Interviewer: What surface does the binder cover on the target, bacterial ribosomal protein uL24?

Designer: A patch of strands and nearby loops, where exposed backbone lies among charged and nonpolar side chains. The structures and binding outcomes here are all model predictions, and none is an experimental measurement.

Interviewer: This is the target: MKLKKGDLVEVIAGKDKGKQGAILKIDRKKDRVTVEKINIVKKHIKRSEGQVGEIREIEAALHISNVMIVDPKSGKPTRIGYKFLEDGKKVRVAKSSGEELG

And this is the starting nanobody, numbered sequentially rather than by an antibody scheme: QVQLVESGGGLVQPGGSLRLSCAASGFDLYYYNMYWVRQAPGKGPEWLSHMIPVYGTTKYTDSVKGRFTISRDNAKNTLYLQMNSLKPDDTAVYYCVAKGGSYSDEEYWGQGTQVTVSS

Structure prediction before any mutation:
Amino acid sequence: MKLKKGDLVEVIAGKDKGKQGAILKIDRKKDRVTVEKINIVKKHIKRSEGQVGEIREIEAALHISNVMIVDPKSGKPTRIGYKFLEDGKKVRVAKSSGEELG
Amino acid sequence: QVQLVESGGGLVQPGGSLRLSCAASGFDLYYYNMYWVRQAPGKGPEWLSHMIPVYGTTKYTDSVKGRFTISRDNAKNTLYLQMNSLKPDDTAVYYCVAKGGSYSDEEYWGQGTQVTVSS
């Protein structure tokens, strides 16, 4: 998986299409990511006494096919490429601009 | 409810400075494309500056490059435009604009704040 925690992505399909957010967590086994403020679901948190719970909204995971990295120079969705720095290190770049992704 | 509220406009002499503010509510401006746009009397809108979501990359049109600086304070959910070396040609209504991603139709405008540069 080419995506990293902290990457800005845009949702390209589904109910949150067009929304952008930073990746919070990555599940490399299932090819899923959690993106801040995206794919919000309600979760019931039960108290030990069982009388009153609370409902919390949390980010549920998305499959990586539903997101694209955002080019830091243009602000538009792009694909991930690679380049070699002068010291020989391989870094990710936005294919659309060549800008490093970090 | 989404809202953008500009402030900080006014009358200033040529060569002076102003700092515009844009307070955002109902959304987190950190995750939006943020712009400053101005419209002078009898002219079309001019998109002056752009800040990329999260990364914070800034872009400027040539007419203001080196004189104007876009910045943000994420804790206050506020965008700024520092305007230095003001000229009479900078006289306009200044708007704050927020746009979603490429697959989004979201586009929010503030009410504008008047900047007048005159002796």

How do they meet?

Designer: The binder's CDR1 touches target Glu36 and Lys37, CDR2 covers Leu8 and the Pro72 to Gly75 loop, and CDR3 hydrogen-bonds to Glu10 and Gly18. Each substitution is made in the binder and judged against the parent, the best design so far.

Interviewer: The first step pairs Y55L with G101Y. Tyr55 in CDR2 rests on target Leu8 and Pro72, and Gly101 in CDR3 forms a backbone-to-backbone hydrogen bond with target Gly18. Verdict?

Designer: Strongly detrimental in the prediction, with no reliable pose. Tyrosine may crowd the close backbone approach that glycine allows, but either substitution could be responsible. The starting design stays the parent.

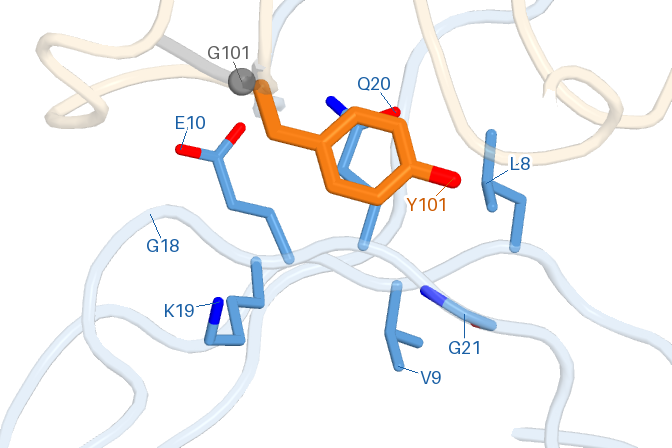
G101Y laid onto the parent's pose near target Glu10, Gly18 and Gln20, with the old side chain gray, the new one orange and the target blue. The close-ups each come from a single predicted structure, whose polar contacts are dashed; the text counts only contacts that most of the models share.

Interviewer: Do G101T and S104R together loosen the hold? Both CDR3 residues meet target Gly18, Gly101 through its backbone and Ser104 by packing.

Designer: Yes, the predicted hold is greatly reduced, and the binder has no dependable placement. Both replacements add bulk beside Gly18, and arginine brings positive charge near target Lys17 and Lys19. Either might interfere.

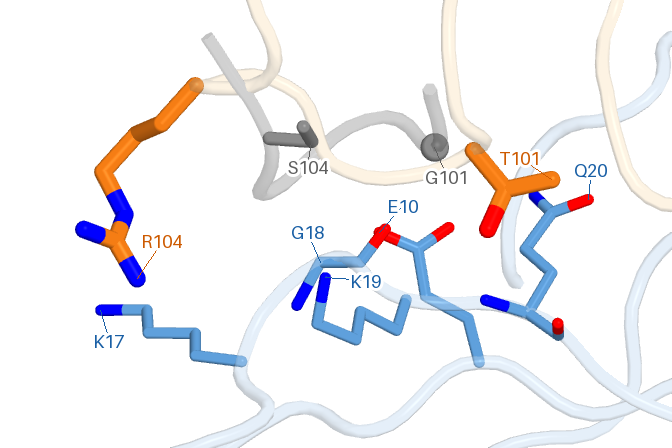
G101T and S104R laid onto the parent's pose near target Lys17, Gly18 and Lys19.

Interviewer: Suppose T57V goes into CDR2, where Thr57 touches target Pro72 and hydrogen-bonds to its backbone. What happens to binding?

Designer: Predicted binding increases, and this becomes the parent. Valine has threonine's shape without the hydroxyl, and it keeps no steady target contact. That doesn't explain the gain, though the loop may settle differently: binder Tyr55 now hydrogen-bonds to the target backbone.

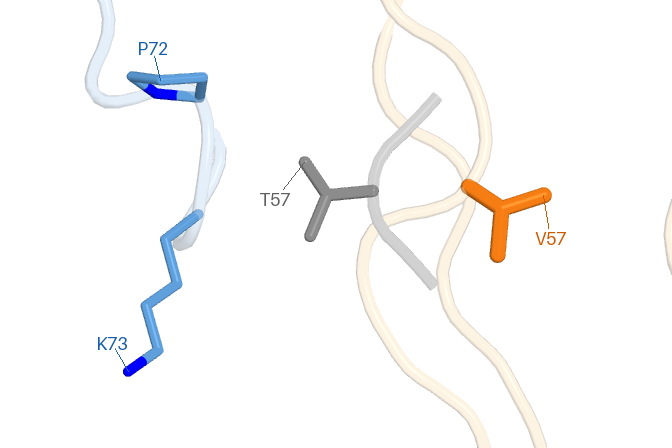
T57V beside target Pro72 and Lys73.

Interviewer: Those Tyr55 bonds go to target Gly6 and Leu8, and its ring lies on Leu8 and Pro72. Verdict on Y55R?

Designer: Highly detrimental, as modelled, leaving no trustworthy pose. Arginine can donate hydrogen bonds, but in this parent it may be unable to replace the ring's combination of packing and bonding.

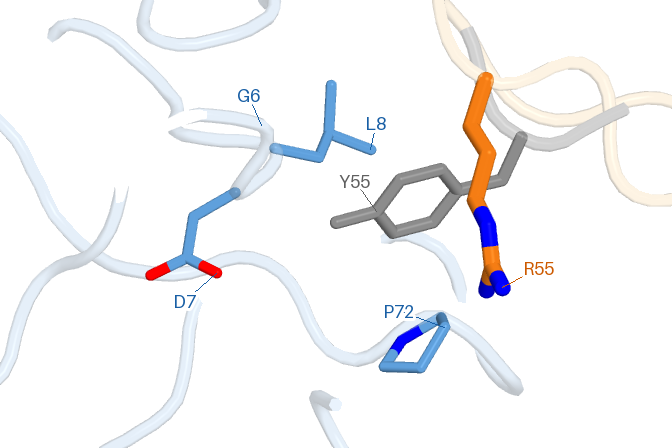
Y55R laid onto the parent's pose near target Gly6, Leu8 and Pro72.

Interviewer: Ile52 in CDR2 sits against target Pro72 and Gly75. Does I52M weaken the hold?

Designer: Yes, the computed hold drops sharply, and the complex is uncertain. Methionine is also nonpolar, but longer and more flexible, so it may fit poorly with the binder seated as it is.

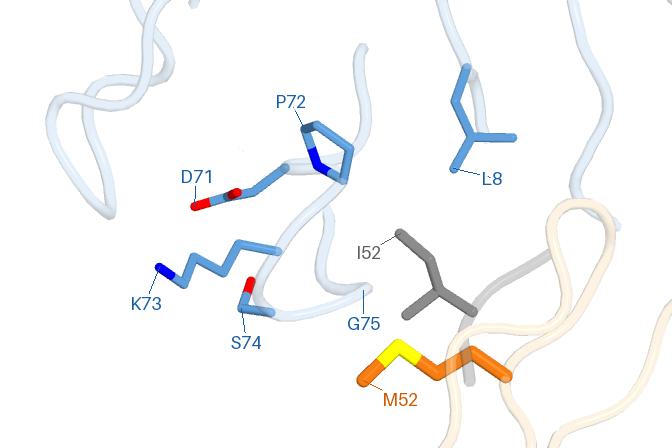
I52M beside the target loop from Asp71 to Gly75.

Interviewer: Tyr103 in CDR3 packs against target Glu10, Ile12, Lys17 and Pro77, and its backbone bonds to Glu10. What happens with Y103T?

Designer: Expected binding falls steeply, and no convincing pose remains. Threonine keeps the backbone but is probably too short to cover the nonpolar surface of Ile12, Pro77 and the Lys17 stem.

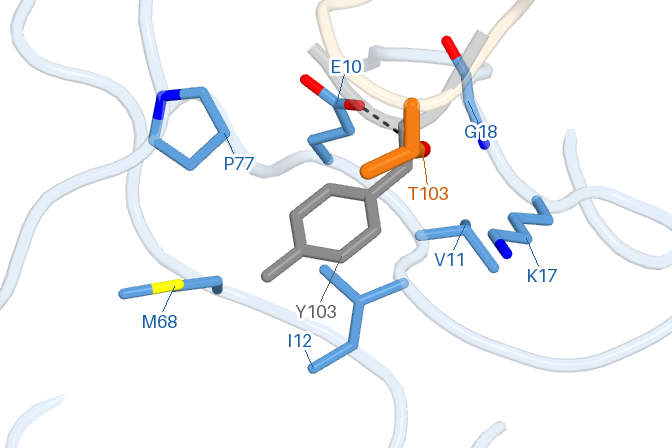
Y103T among target Glu10, Ile12, Lys17 and Pro77.

Interviewer: Back to Ile52, against target Pro72 and Gly75. Verdict on I52N?

Designer: Detrimental in the model, though a pose survives. Asn52 only grazes Pro72. Binder Lys59 gains a hydrogen bond to the target Lys73 backbone, while Tyr55 loses its Leu8 bond and its Pro72 packing. A small polar amide seems a poor match for this loop.

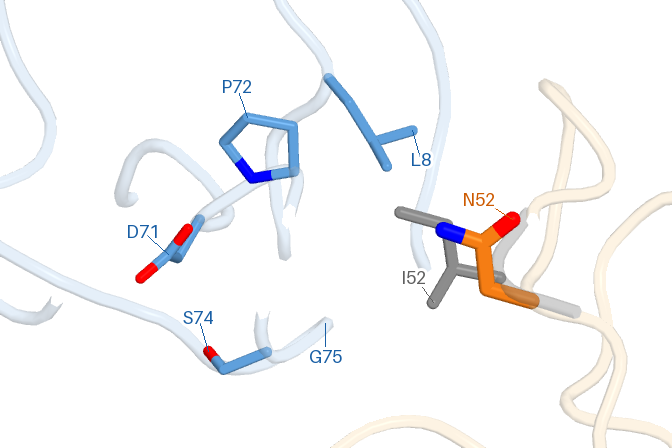
I52N near target Pro72, Ser74 and Gly75.

Interviewer: Tyr30 in CDR1 touches target Glu36 and Lys37 and hydrogen-bonds to Glu36, while Ser104 leans on target Gly18. Do Y30K and S104P together reduce the hold?

Designer: Yes, severely, according to the prediction, which gives no firm placement. Lysine gives up a ring and sits near another lysine, and proline restricts the CDR3 backbone. Their effects can't be separated.

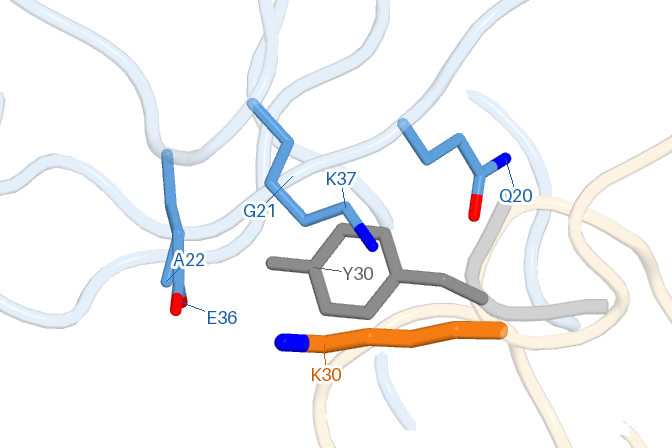
Y30K laid onto the parent's pose near target Glu36 and Lys37.

Interviewer: And with only S104A, at that same contact with target Gly18?

Designer: Predicted binding decreases greatly, without a credible pose. Only a hydroxyl is removed, and the contacts don't explain so large an effect. It might help shape CDR3.

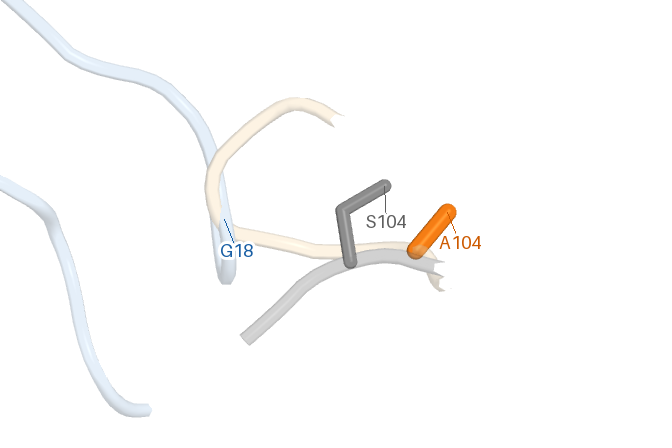
S104A laid onto the parent's pose beside target Gly18.

Interviewer: Verdict on G101L with Y103H? Gly101 bonds to the target Gly18 backbone, and Tyr103 spans target Glu10, Ile12, Lys17 and Pro77.

Designer: Very detrimental, as computed, with the pose unresolved. Leucine may obstruct the backbone pairing while histidine covers less surface, and either could suffice.

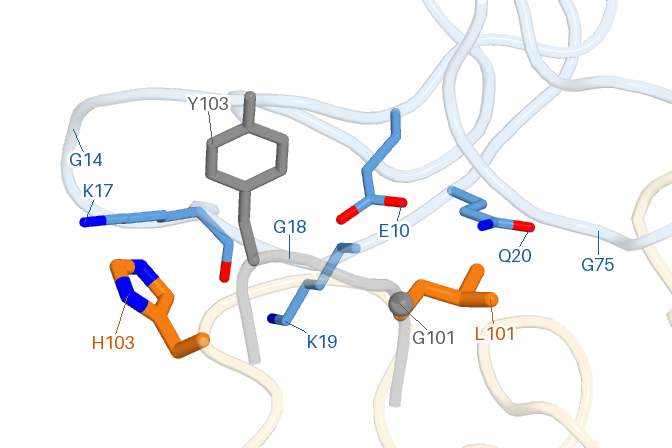
G101L and Y103H laid onto the parent's pose near target Glu10, Lys17 and Gly18.

Interviewer: At those same contacts, do G101D and Y103N loosen the hold?

Designer: Yes, the modelled hold is far weaker, and no placement is reliable. Aspartate puts negative charge near target Glu10, and asparagine lacks the ring. Both are plausible causes.

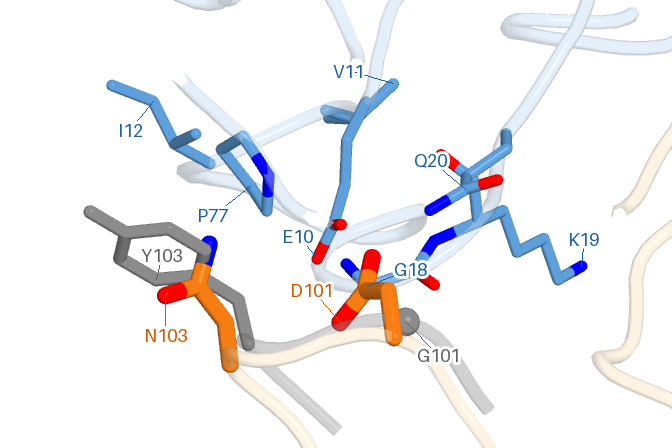
G101D and Y103N laid onto the parent's pose near target Glu10, Ile12 and Gly18.

Interviewer: Suppose I52M comes with G100L. Ile52 lies on target Pro72 and Gly75, and Gly100 in CDR3 just brushes target Gly18. What happens?

Designer: Predicted binding increases, making this the parent. Met52 lies against target Ser74 and Gly75, and Leu100 against Gly18 and Lys19. Binder Val54 gains contact with target Gln20, Tyr103 reaches Met68, and Lys59 bonds to the Lys73 backbone. Binder Asp28 loses its salt bridge to target Lys37, and Tyr55 loses its Leu8 bond and Pro72 packing.

Since I52M alone fares badly in the same parent, Leu100 makes the difference, perhaps by filling a gap and reseating the binder. Whether it helps without Met52 is unknown.

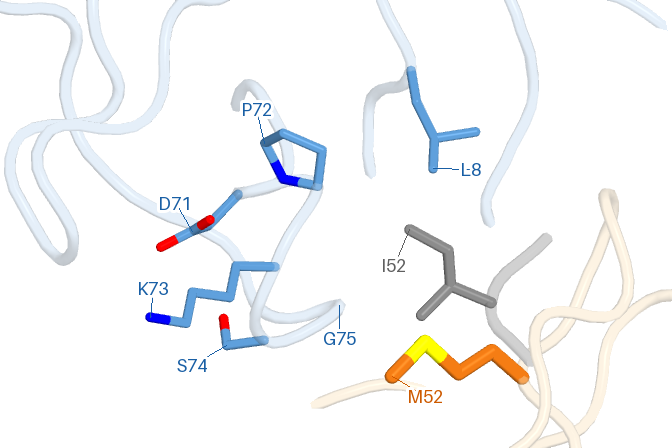
I52M beside target Pro72, Ser74 and Gly75.

Interviewer: Tyr103 now covers target Ile12, Lys17, Met68 and Pro77, with its backbone still bonded to Glu10. Verdict on Y103H alone?

Designer: Strongly detrimental in the prediction, which finds no secure pose. Histidine's smaller, more polar ring probably suits this largely nonpolar patch poorly.

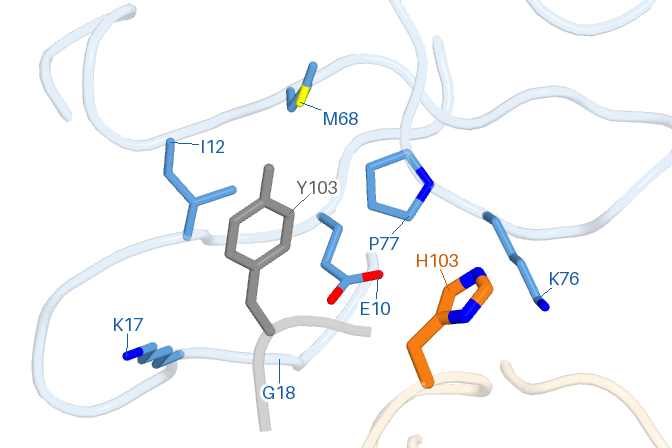
Y103H laid onto the parent's pose near target Ile12, Lys17, Met68 and Pro77.

Interviewer: Does Y103M, on the same patch, reduce the hold?

Designer: Yes, the expected hold is much reduced, and the arrangement is uncertain. Nonpolar character alone seems insufficient, which suggests that tyrosine's broad, rigid ring matters, possibly along with its hydroxyl.

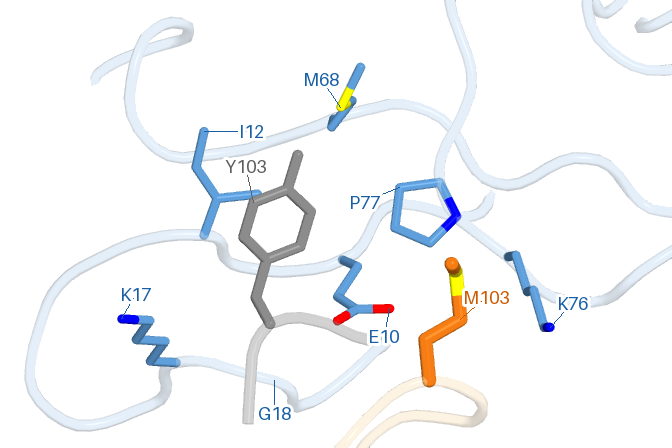
Y103M laid onto the parent's pose near target Ile12, Lys17, Met68 and Pro77.

Interviewer: Lys59 in CDR2 hydrogen-bonds to the target Lys73 backbone. What happens with K59R?

Designer: Computed binding drops heavily, with no dependable pose. The charge is unchanged, so arginine's larger, flat tip may be the trouble, but the contacts don't settle it.

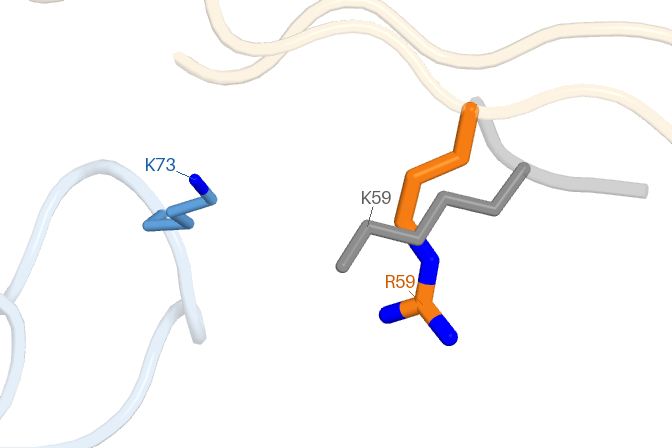
K59R beside target Lys73.

Interviewer: In CDR2, Val54 touches target Leu8 and Gln20, and Tyr55 rests on Leu8. Verdict on V54D with Y55W?

Designer: Highly detrimental, as modelled, and the binder can't be placed reliably. Charge against Leu8 is likely costly, and tryptophan may be too bulky. Neither can be singled out.

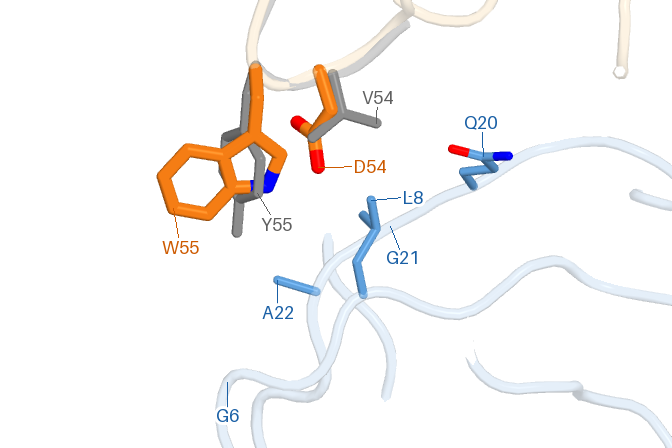
V54D and Y55W laid onto the parent's pose near target Gly6, Leu8 and Gln20.

Interviewer: Does Y55F, at that contact with target Leu8, weaken the hold?

Designer: Yes, the predicted hold weakens greatly, leaving no convincing pose. Phenylalanine keeps the ring, so packing on Leu8 doesn't explain it. The position may need a polar tip near the target backbone.

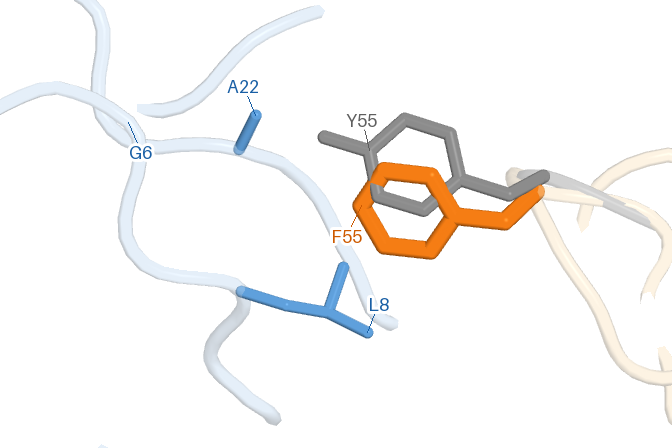
Y55F laid onto the parent's pose near target Gly6, Leu8 and Ala22.

Interviewer: Suppose Y55R goes into this parent, where Tyr55 rests on target Leu8. What happens?

Designer: Predicted binding increases, and this is the new parent. Arg55 hydrogen-bonds to the target Gly6 backbone. The same substitution is very harmful before Met52 and Leu100 arrive. With them, tyrosine has already lost its Pro72 packing and Leu8 bond, so there may be less to give up and a better approach for a long donor.

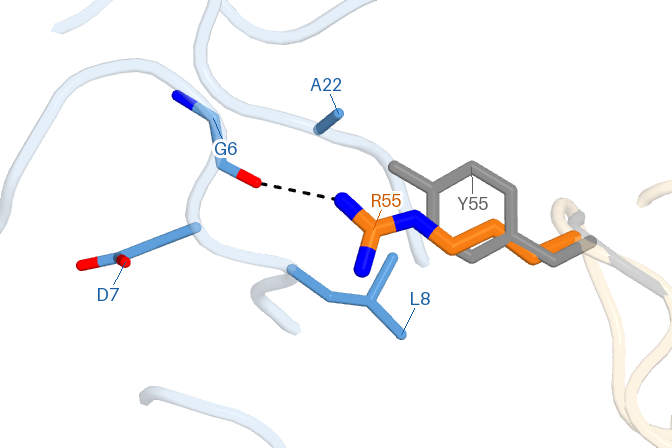
Y55R beside target Gly6, Asp7 and Leu8.

Interviewer: Met52 lies on target Ser74 and Gly75, and Glu106 in CDR3 has no lasting target contact. Verdict on M52N with E106L?

Designer: Strongly detrimental in the model, without a trustworthy pose. This fits asparagine's earlier poor showing at position 52, though losing Glu106 could also disturb CDR3. The parent stands.

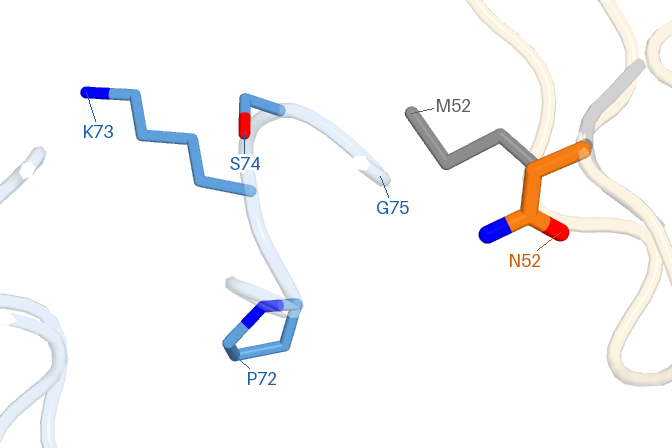
M52N laid onto the parent's pose near target Pro72, Ser74 and Gly75.

Interviewer: Which design is best overall?

Designer: The one carrying I52M, Y55R, T57V and G100L. Its predicted binding is far better than the start's, and its interface is modelled with confidence. Its sequence is: QVQLVESGGGLVQPGGSLRLSCAASGFDLYYYNMYWVRQAPGKGPEWLSHMMPVRGVTKYTDSVKGRFTISRDNAKNTLYLQMNSLKPDDTAVYYCVAKLGSYSDEEYWGQGTQVTVSS

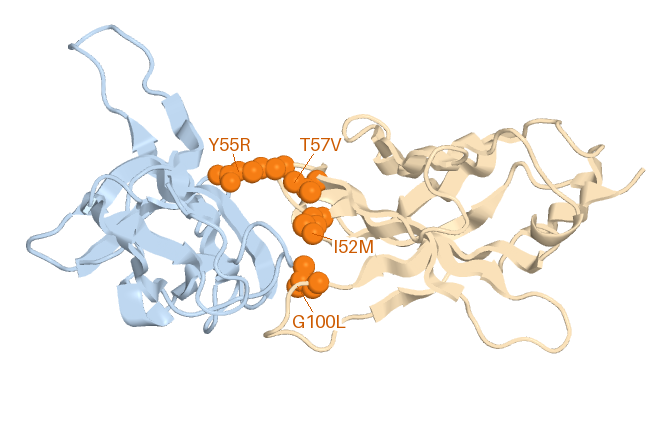
The final complex, with the target pale blue, the binder pale orange and the side chains that differ from the start as orange spheres.

Interviewer: What does this target want from a binder?

Designer: The predictions favor a CDR3 whose backbone bonds to target Gly18 through Gly101, and to Glu10 through Ser102 and Tyr103. They favor tyrosine at 103, over target Ile12, Lys17, Met68 and Pro77, and serine at 104. Gly101 looks worth keeping, although it is never replaced alone.

In CDR2, they favor nonpolar residues at 52 and 54, against the target's Gly75 loop and Leu8, and valine over threonine at 57. Lys59 and Arg55 donate hydrogen bonds to the target backbone at Lys73 and Gly6. In CDR1, Tyr30 and Tyr31 cover target Lys37.

They disfavor smaller or flexible side chains at 103, asparagine at 52, and even the conservative Y55F, K59R and S104A. Context matters too: Met52 is favored only alongside Leu100, which packs on target Gly18, and Arg55 only once that pair is in place.